The target was an archaeal DUF424 domain-containing protein, possibly a single domain of it. Its binding site combined hydrophobic side chains from strands and a helix with several polar and charged residues.

Target sequence: MNMRKWGRCVLLATCDAELLGKILREGKIVFEVREEFFKGSKVSVDEAIDLMKQSTIVNMVGQNIVGKAIERGLIHPEAVLRISGVPHAQIVKM

The starting binder was a 121-residue nanobody (VHH): QVQLVETGGGSVQAGDSLTLSCAASERLLDDYDMGWYRQVPGKEREPVAALGPFGLLRNYADSVEGRFTISRDNAKNTMYLRMSSLKPEDTAVYYCAARDIRSPSGEYDYWGQGTQVTVSS

Residues were numbered sequentially along each chain, not by an antibody scheme. All structures and outcomes came from comparing computed models, not from measurements.

In the starting model, Phe54, Leu56 and Leu57 of the binder's CDR2 loop covered a surface that included target Leu11, Phe31, Phe37, Phe38 and Leu81. CDR1 lay against target Trp6, CDR3 against target Ile57 and Val92, and the framework against target Lys28. Each variant was built on and compared with the baseline, the best design up to that point.

## Variant 1: positions 29, 31 and 53

Mutating leucine 29 to proline, aspartate 31 to threonine and proline 53 to alanine gave tighter computed binding. Binder residue 31 traded packing on target Trp6 for a light touch on Ile57, residue 53 lost its marginal contact with target Gln90, and residue 29 stayed off the interface. Binder Arg102 gained packing on target Ile57, while Arg58 lost its salt bridge to target Glu32. No single mutation could be credited, and all three entered the baseline.

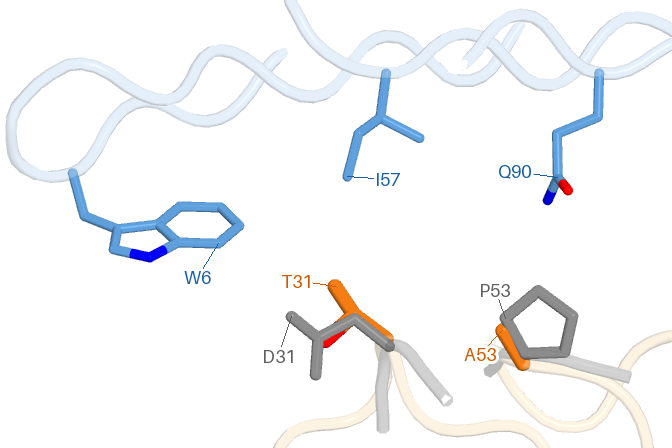
Aspartate 31 to threonine and proline 53 to alanine, with old side chains in gray, new ones in orange, and target Trp6, Ile57 and Gln90 in blue. In every panel, a dashed line is a polar contact in that particular model; only those that persist from model to model count as bonds in the text.

## Variant 2: position 58

Changing arginine 58 to glycine was predicted to lower binding sharply. Arg58 had formed a backbone hydrogen bond with target Val30, but the variant could not be placed reliably and was discarded. Glycine can make the same bond, so its flexibility may have loosened the backbone pairing.

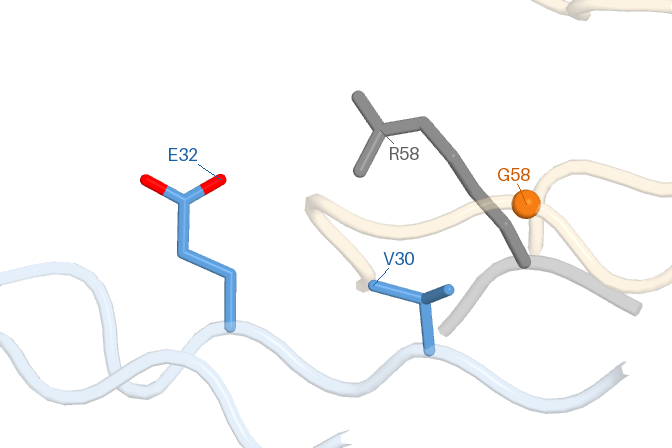
Arginine 58 to glycine, overlaid on the baseline pose, with target Val30 and Glu32.

## Variant 3: position 106

With glycine 106 mutated to aspartate, the binder was expected to bind more avidly. Neither residue at this CDR3 position made a lasting target contact, so the contacts did not explain the gain. The mutation was kept.

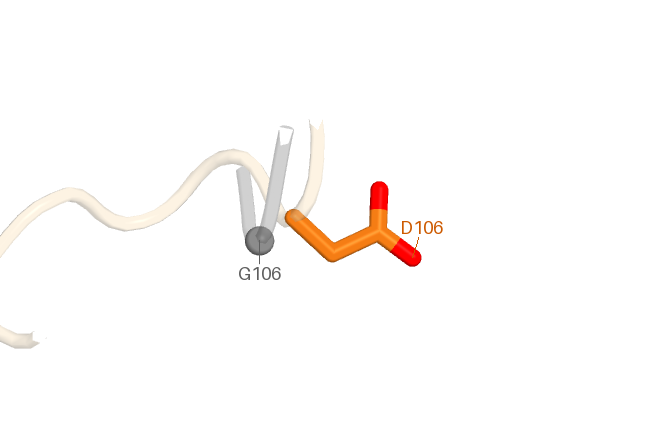
Glycine 106 to aspartate, with no target residue close enough to draw.

## Variant 4: position 56

Far weaker binding was computed for leucine 56 to alanine. Leu56 had nestled among target Phe31, Arg34, Phe37, Phe38 and Asn59, with a backbone hydrogen bond to target Glu32. The variant had no dependable binding mode, probably because a methyl group could not fill this largely aromatic pocket. Leucine was retained.

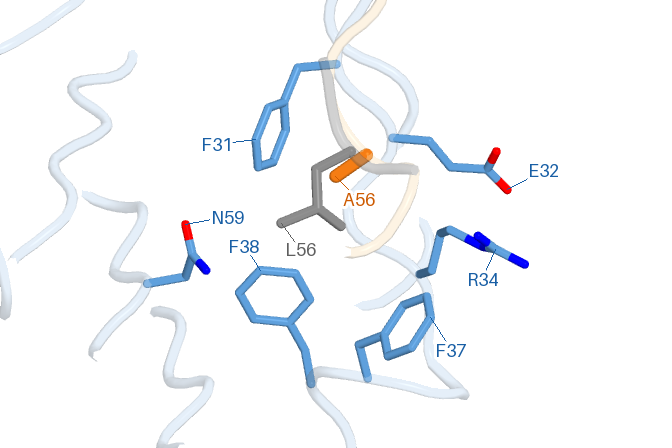
Leucine 56 to alanine, with target Phe31, Arg34, Phe37 and Phe38.

## Variant 5: position 34

Changing methionine 34 to leucine left predicted binding essentially intact. This CDR1 position made no persistent target contact with either hydrophobic side chain. Binder Arg102 picked up packing on target Val92 without evident benefit, and the baseline stood.

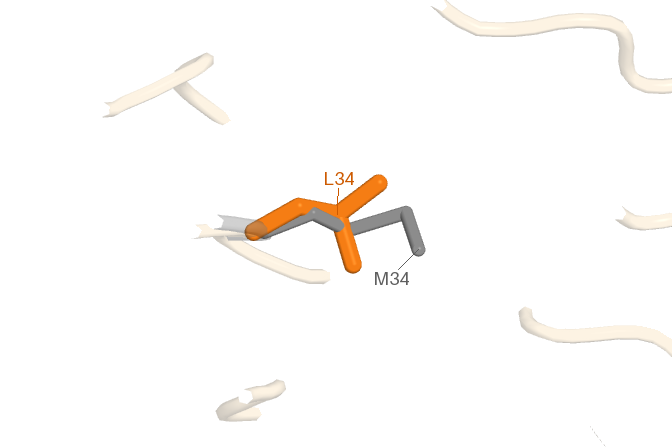
Methionine 34 to leucine, with no target residue in drawing range.

## Variant 6: positions 56, 59 and 101

With leucine 56 mutated to methionine, asparagine 59 to glutamine and isoleucine 101 to tyrosine, the binder was expected to bind far less avidly. Binder Leu56 had filled the aromatic pocket, binder Asn59 had grazed target Lys28 and Ile29, and Ile101 had rested on target Val92. The variant's placement was uncertain, and it was dropped. The longer or bulkier side chains may have fitted poorly, but their effects were not separated.

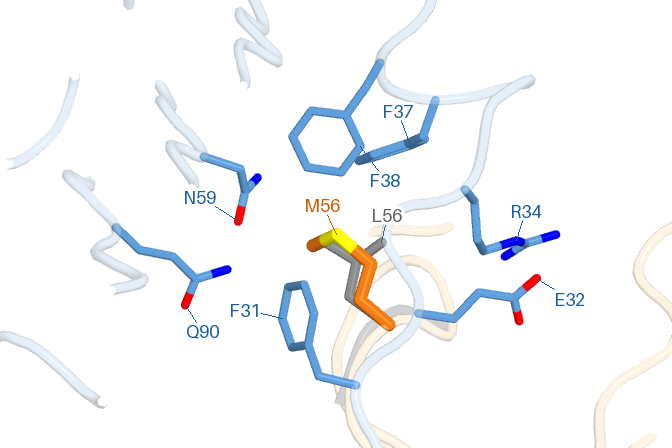
Leucine 56 to methionine, with target Phe31, Phe37, Phe38 and Asn59.

## Variant 7: position 54

Phenylalanine 54 to histidine gave much weaker computed binding. Histidine preserved the packing on target Leu11 and Phe37 and the backbone hydrogen bond to target Arg34, but lost contact with target Ile57. Binder Arg102 gained packing on target Val92. A smaller, more polar ring apparently suited this hydrophobic patch poorly, and phenylalanine stayed.

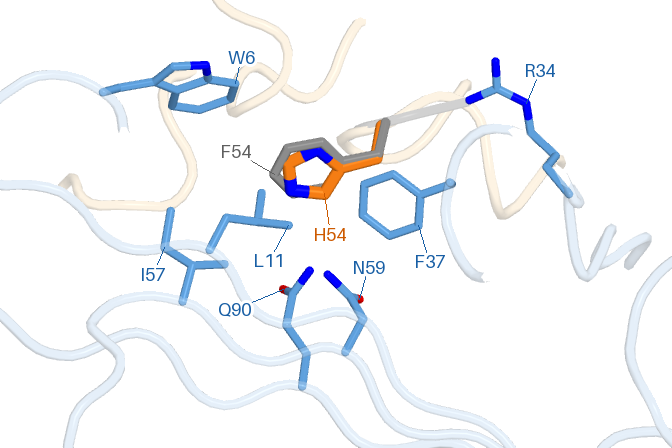
Phenylalanine 54 to histidine, with target Leu11, Arg34, Phe37 and Ile57.

## Variant 8: position 99

Mutating arginine 99 to lysine raised predicted binding. The CDR3 position kept its positive charge and still had no stable target contact, while binder Glu65 lost its hydrogen bond to the backbone of target Lys28. Neither observation accounted for the improvement. The variant became the baseline.

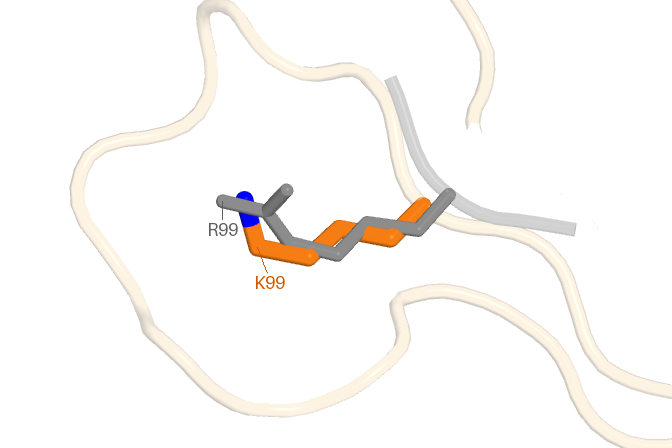
Arginine 99 to lysine, with no target residue near enough to show.

## Variant 9: position 54

With phenylalanine 54 changed to tyrosine, the binder was predicted to bind far less avidly. Phe54 had lain against target Leu11, Phe37 and Ile57, whereas the variant yielded no convincing complex and was set aside. Tyrosine adds only a hydroxyl, which may have been too polar or too bulky to bury there.

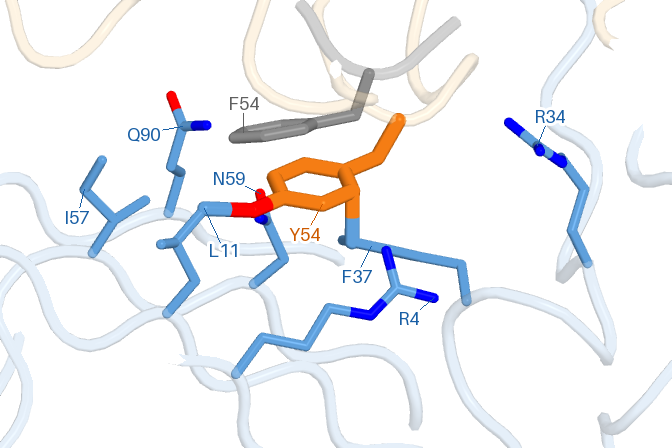
Phenylalanine 54 to tyrosine, with target Leu11, Phe37, Ile57 and Gln90.

## Variant 10: position 31

Weaker binding was computed for threonine 31 to arginine. In this baseline Thr31 packed against target Trp6, whereas arginine only brushed target Trp6 and Ile57. Binder Glu65 regained its hydrogen bond and binder Ile101 gained packing on target Ile57, but these did not compensate. The compact threonine, which perhaps sat better against the indole ring, was retained.

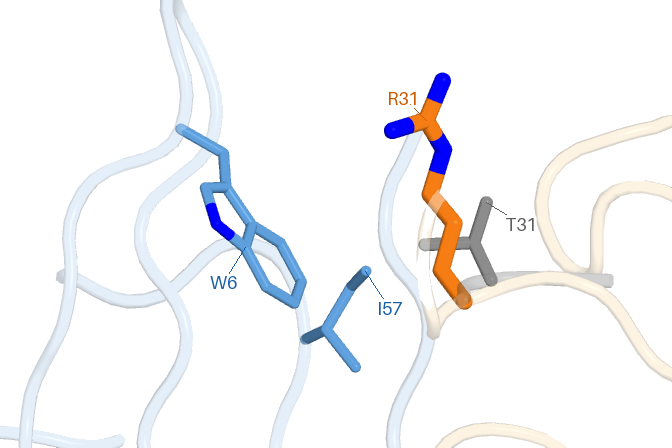
Threonine 31 to arginine, with target Trp6 and Ile57.

## Variant 11: positions 57, 59 and 101

Changing leucine 57 to aspartate, asparagine 59 to glutamine and isoleucine 101 to tryptophan greatly lowered predicted binding. Binder Leu57 had packed against target Phe31 and Leu81, and Ile101 against target Val92, while binder Asn59 was peripheral. No reliable arrangement emerged, and the baseline was unchanged. A charge on a hydrophobic surface and an oversized ring were both plausible causes, though neither was isolated.

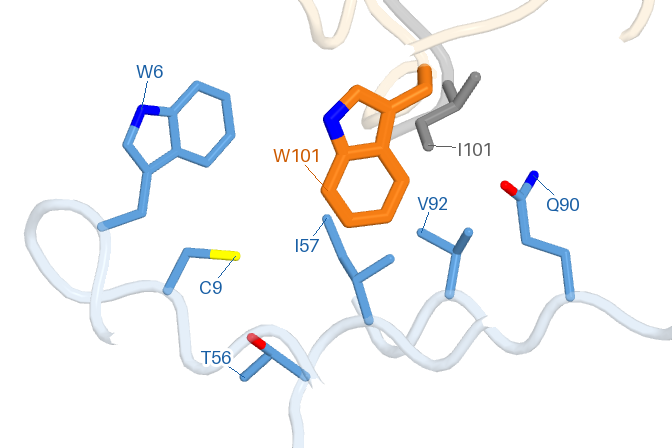
Isoleucine 101 to tryptophan, overlaid on the baseline pose, with target Trp6, Ile57 and Val92.

## Variant 12: position 54

With phenylalanine 54 mutated to alanine, much less avid binding was expected. The variant could not be positioned with confidence and was rejected. Removing the ring presumably left target Leu11, Phe37 and Ile57 uncovered, suggesting that this position needed bulk as well as nonpolar character.

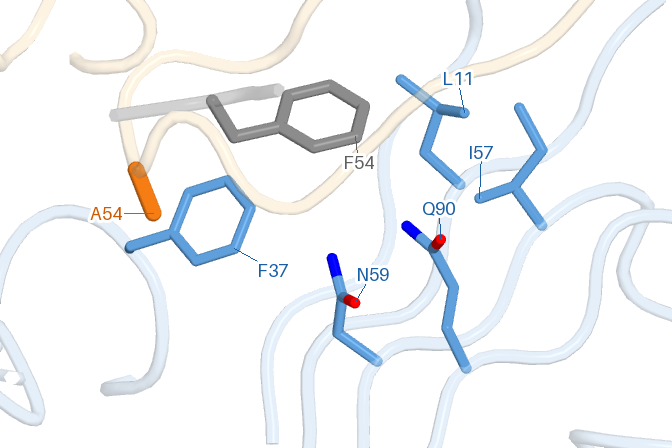
Phenylalanine 54 to alanine, with target Leu11, Phe37 and Ile57.

## Variant 13: positions 57, 102 and 104

Leucine 57 to phenylalanine, arginine 102 to asparagine and proline 104 to asparagine together gave far weaker computed binding. Binder Leu57 had contacted target Phe31 and Leu81, Arg102 had lain on target Ile57 and Val92, and Pro104 had skimmed target Met94. The variant lacked a well-defined binding mode and was not kept. Crowding at position 57, or lost packing and rigidity in CDR3, could each have contributed.

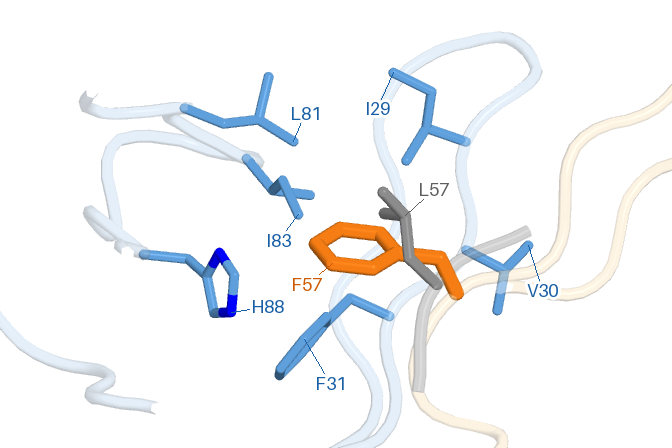
Leucine 57 to phenylalanine, with target Ile29, Phe31, Leu81 and Ile83.

## Variant 14: position 30

Mutating aspartate 30 to asparagine lowered predicted binding. Neither residue engaged the target steadily, and the only contact change was a restored hydrogen bond from binder Glu65 to target Lys28. The lost negative charge may have mattered, but the contacts offered no explanation. Aspartate stayed.

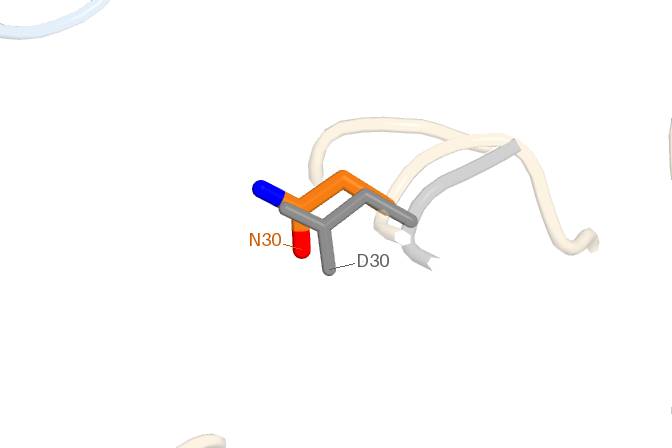
Aspartate 30 to asparagine, with no target residue close enough to draw.

## Variant 15: position 55

With glycine 55 changed to glutamate, the binder was predicted to bind more avidly. This CDR2 position touched target Arg34 only lightly, both before and after. Attraction between the opposite charges may have helped, although no salt bridge between them appeared. The mutation was carried forward.

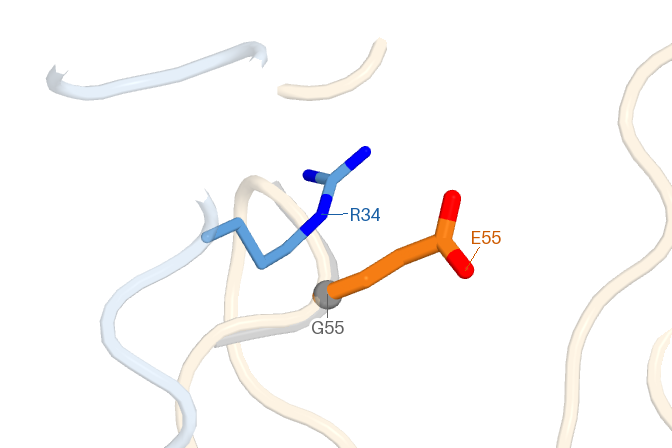
Glycine 55 to glutamate, with target Arg34.

## Variant 16: position 53

Much weaker binding was computed for alanine 53 to asparagine. Alanine had made no lasting contact, whereas asparagine formed hydrogen bonds with target Asn59, His88 and Gln90, and binder Glu65 regained its bond to target Lys28. However, binder Leu56 lost its packing on target Asn59, as did Ile101 on target Val92. The new bonds may not have repaid the cost of burying an amide and disturbing that packing. Alanine was retained.

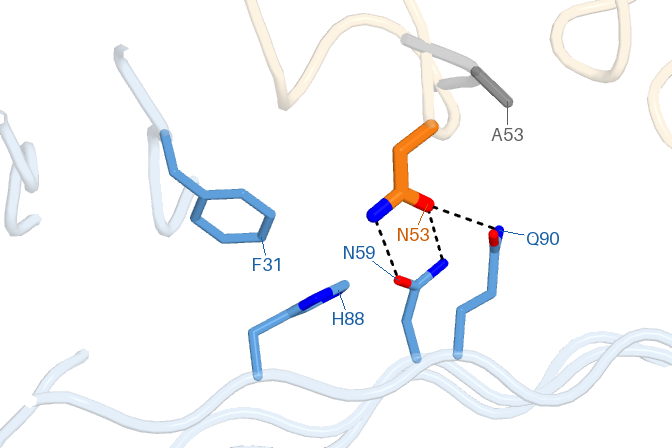
Alanine 53 to asparagine, with target Phe31, Asn59, His88 and Gln90.

## Variant 17: positions 54, 57 and 101

Changing phenylalanine 54 to methionine, leucine 57 to isoleucine and isoleucine 101 to glutamate was predicted to lower binding steeply. These residues had together covered target Trp6, Leu11, Phe31, Phe37, Ile57, Leu81 and Val92. The variant gave no trustworthy complex and was discarded. Reshaping two hydrophobic side chains and charging a third probably disrupted that coverage, though the share of each was unknown.

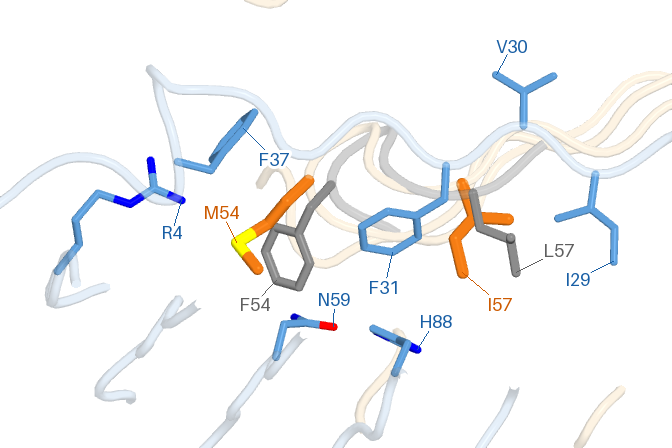
Phenylalanine 54 to methionine and leucine 57 to isoleucine, with target Ile29, Phe31, Phe37 and Asn59.

## Final design and target preferences

The best design overall was variant 15: QVQLVETGGGSVQAGDSLTLSCAASERLPDTYDMGWYRQVPGKEREPVAALGAFELLRNYADSVEGRFTISRDNAKNTMYLRMSSLKPEDTAVYYCAAKDIRSPSDEYDYWGQGTQVTVSS

It carried leucine 29 to proline, aspartate 31 to threonine, proline 53 to alanine, glycine 55 to glutamate, arginine 99 to lysine and glycine 106 to aspartate. Its predicted binding was far better than that of the starting design, although the modelled interface was only moderately confident.

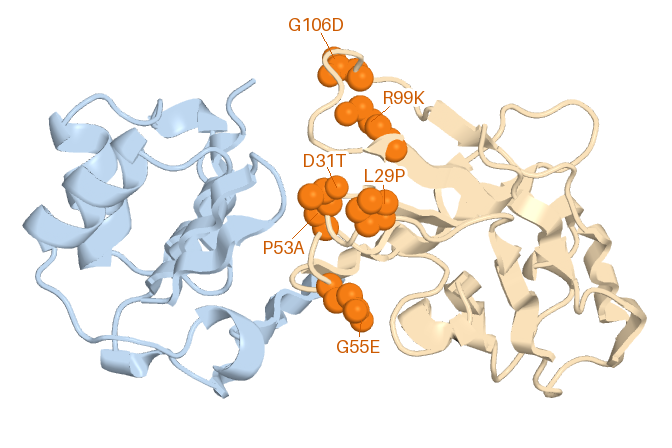
The final complex, with the target in pale blue, the binder in pale orange and side chains that differ from the start as orange spheres.

The predictions favored a binder anchored by hydrophobic CDR2 side chains: phenylalanine at 54 against target Trp6, Leu11, Phe37 and Ile57, and leucine at 56 among target Phe31, Phe37 and Phe38. Aliphatic binder residues Leu57 and Ile101 extended this packing, though they were mutated only in combinations. Alongside, binder Leu56, Arg58 and Tyr60 paired through their backbones with target Glu32, Val30 and Lys28. Binder Arg58 and Asp62 added salt bridges to target Glu32 and Lys28.

Around this core, the models favored a small residue at binder position 53, threonine over arginine at 31, lysine over arginine at 99, and acidic residues at 30, 55 and 106, mostly with little direct target contact. They argued against shrinking Phe54 or Leu56, putting a polar ring at 54 or glycine at 58, and adding hydrogen bonds at 53 at the expense of existing packing.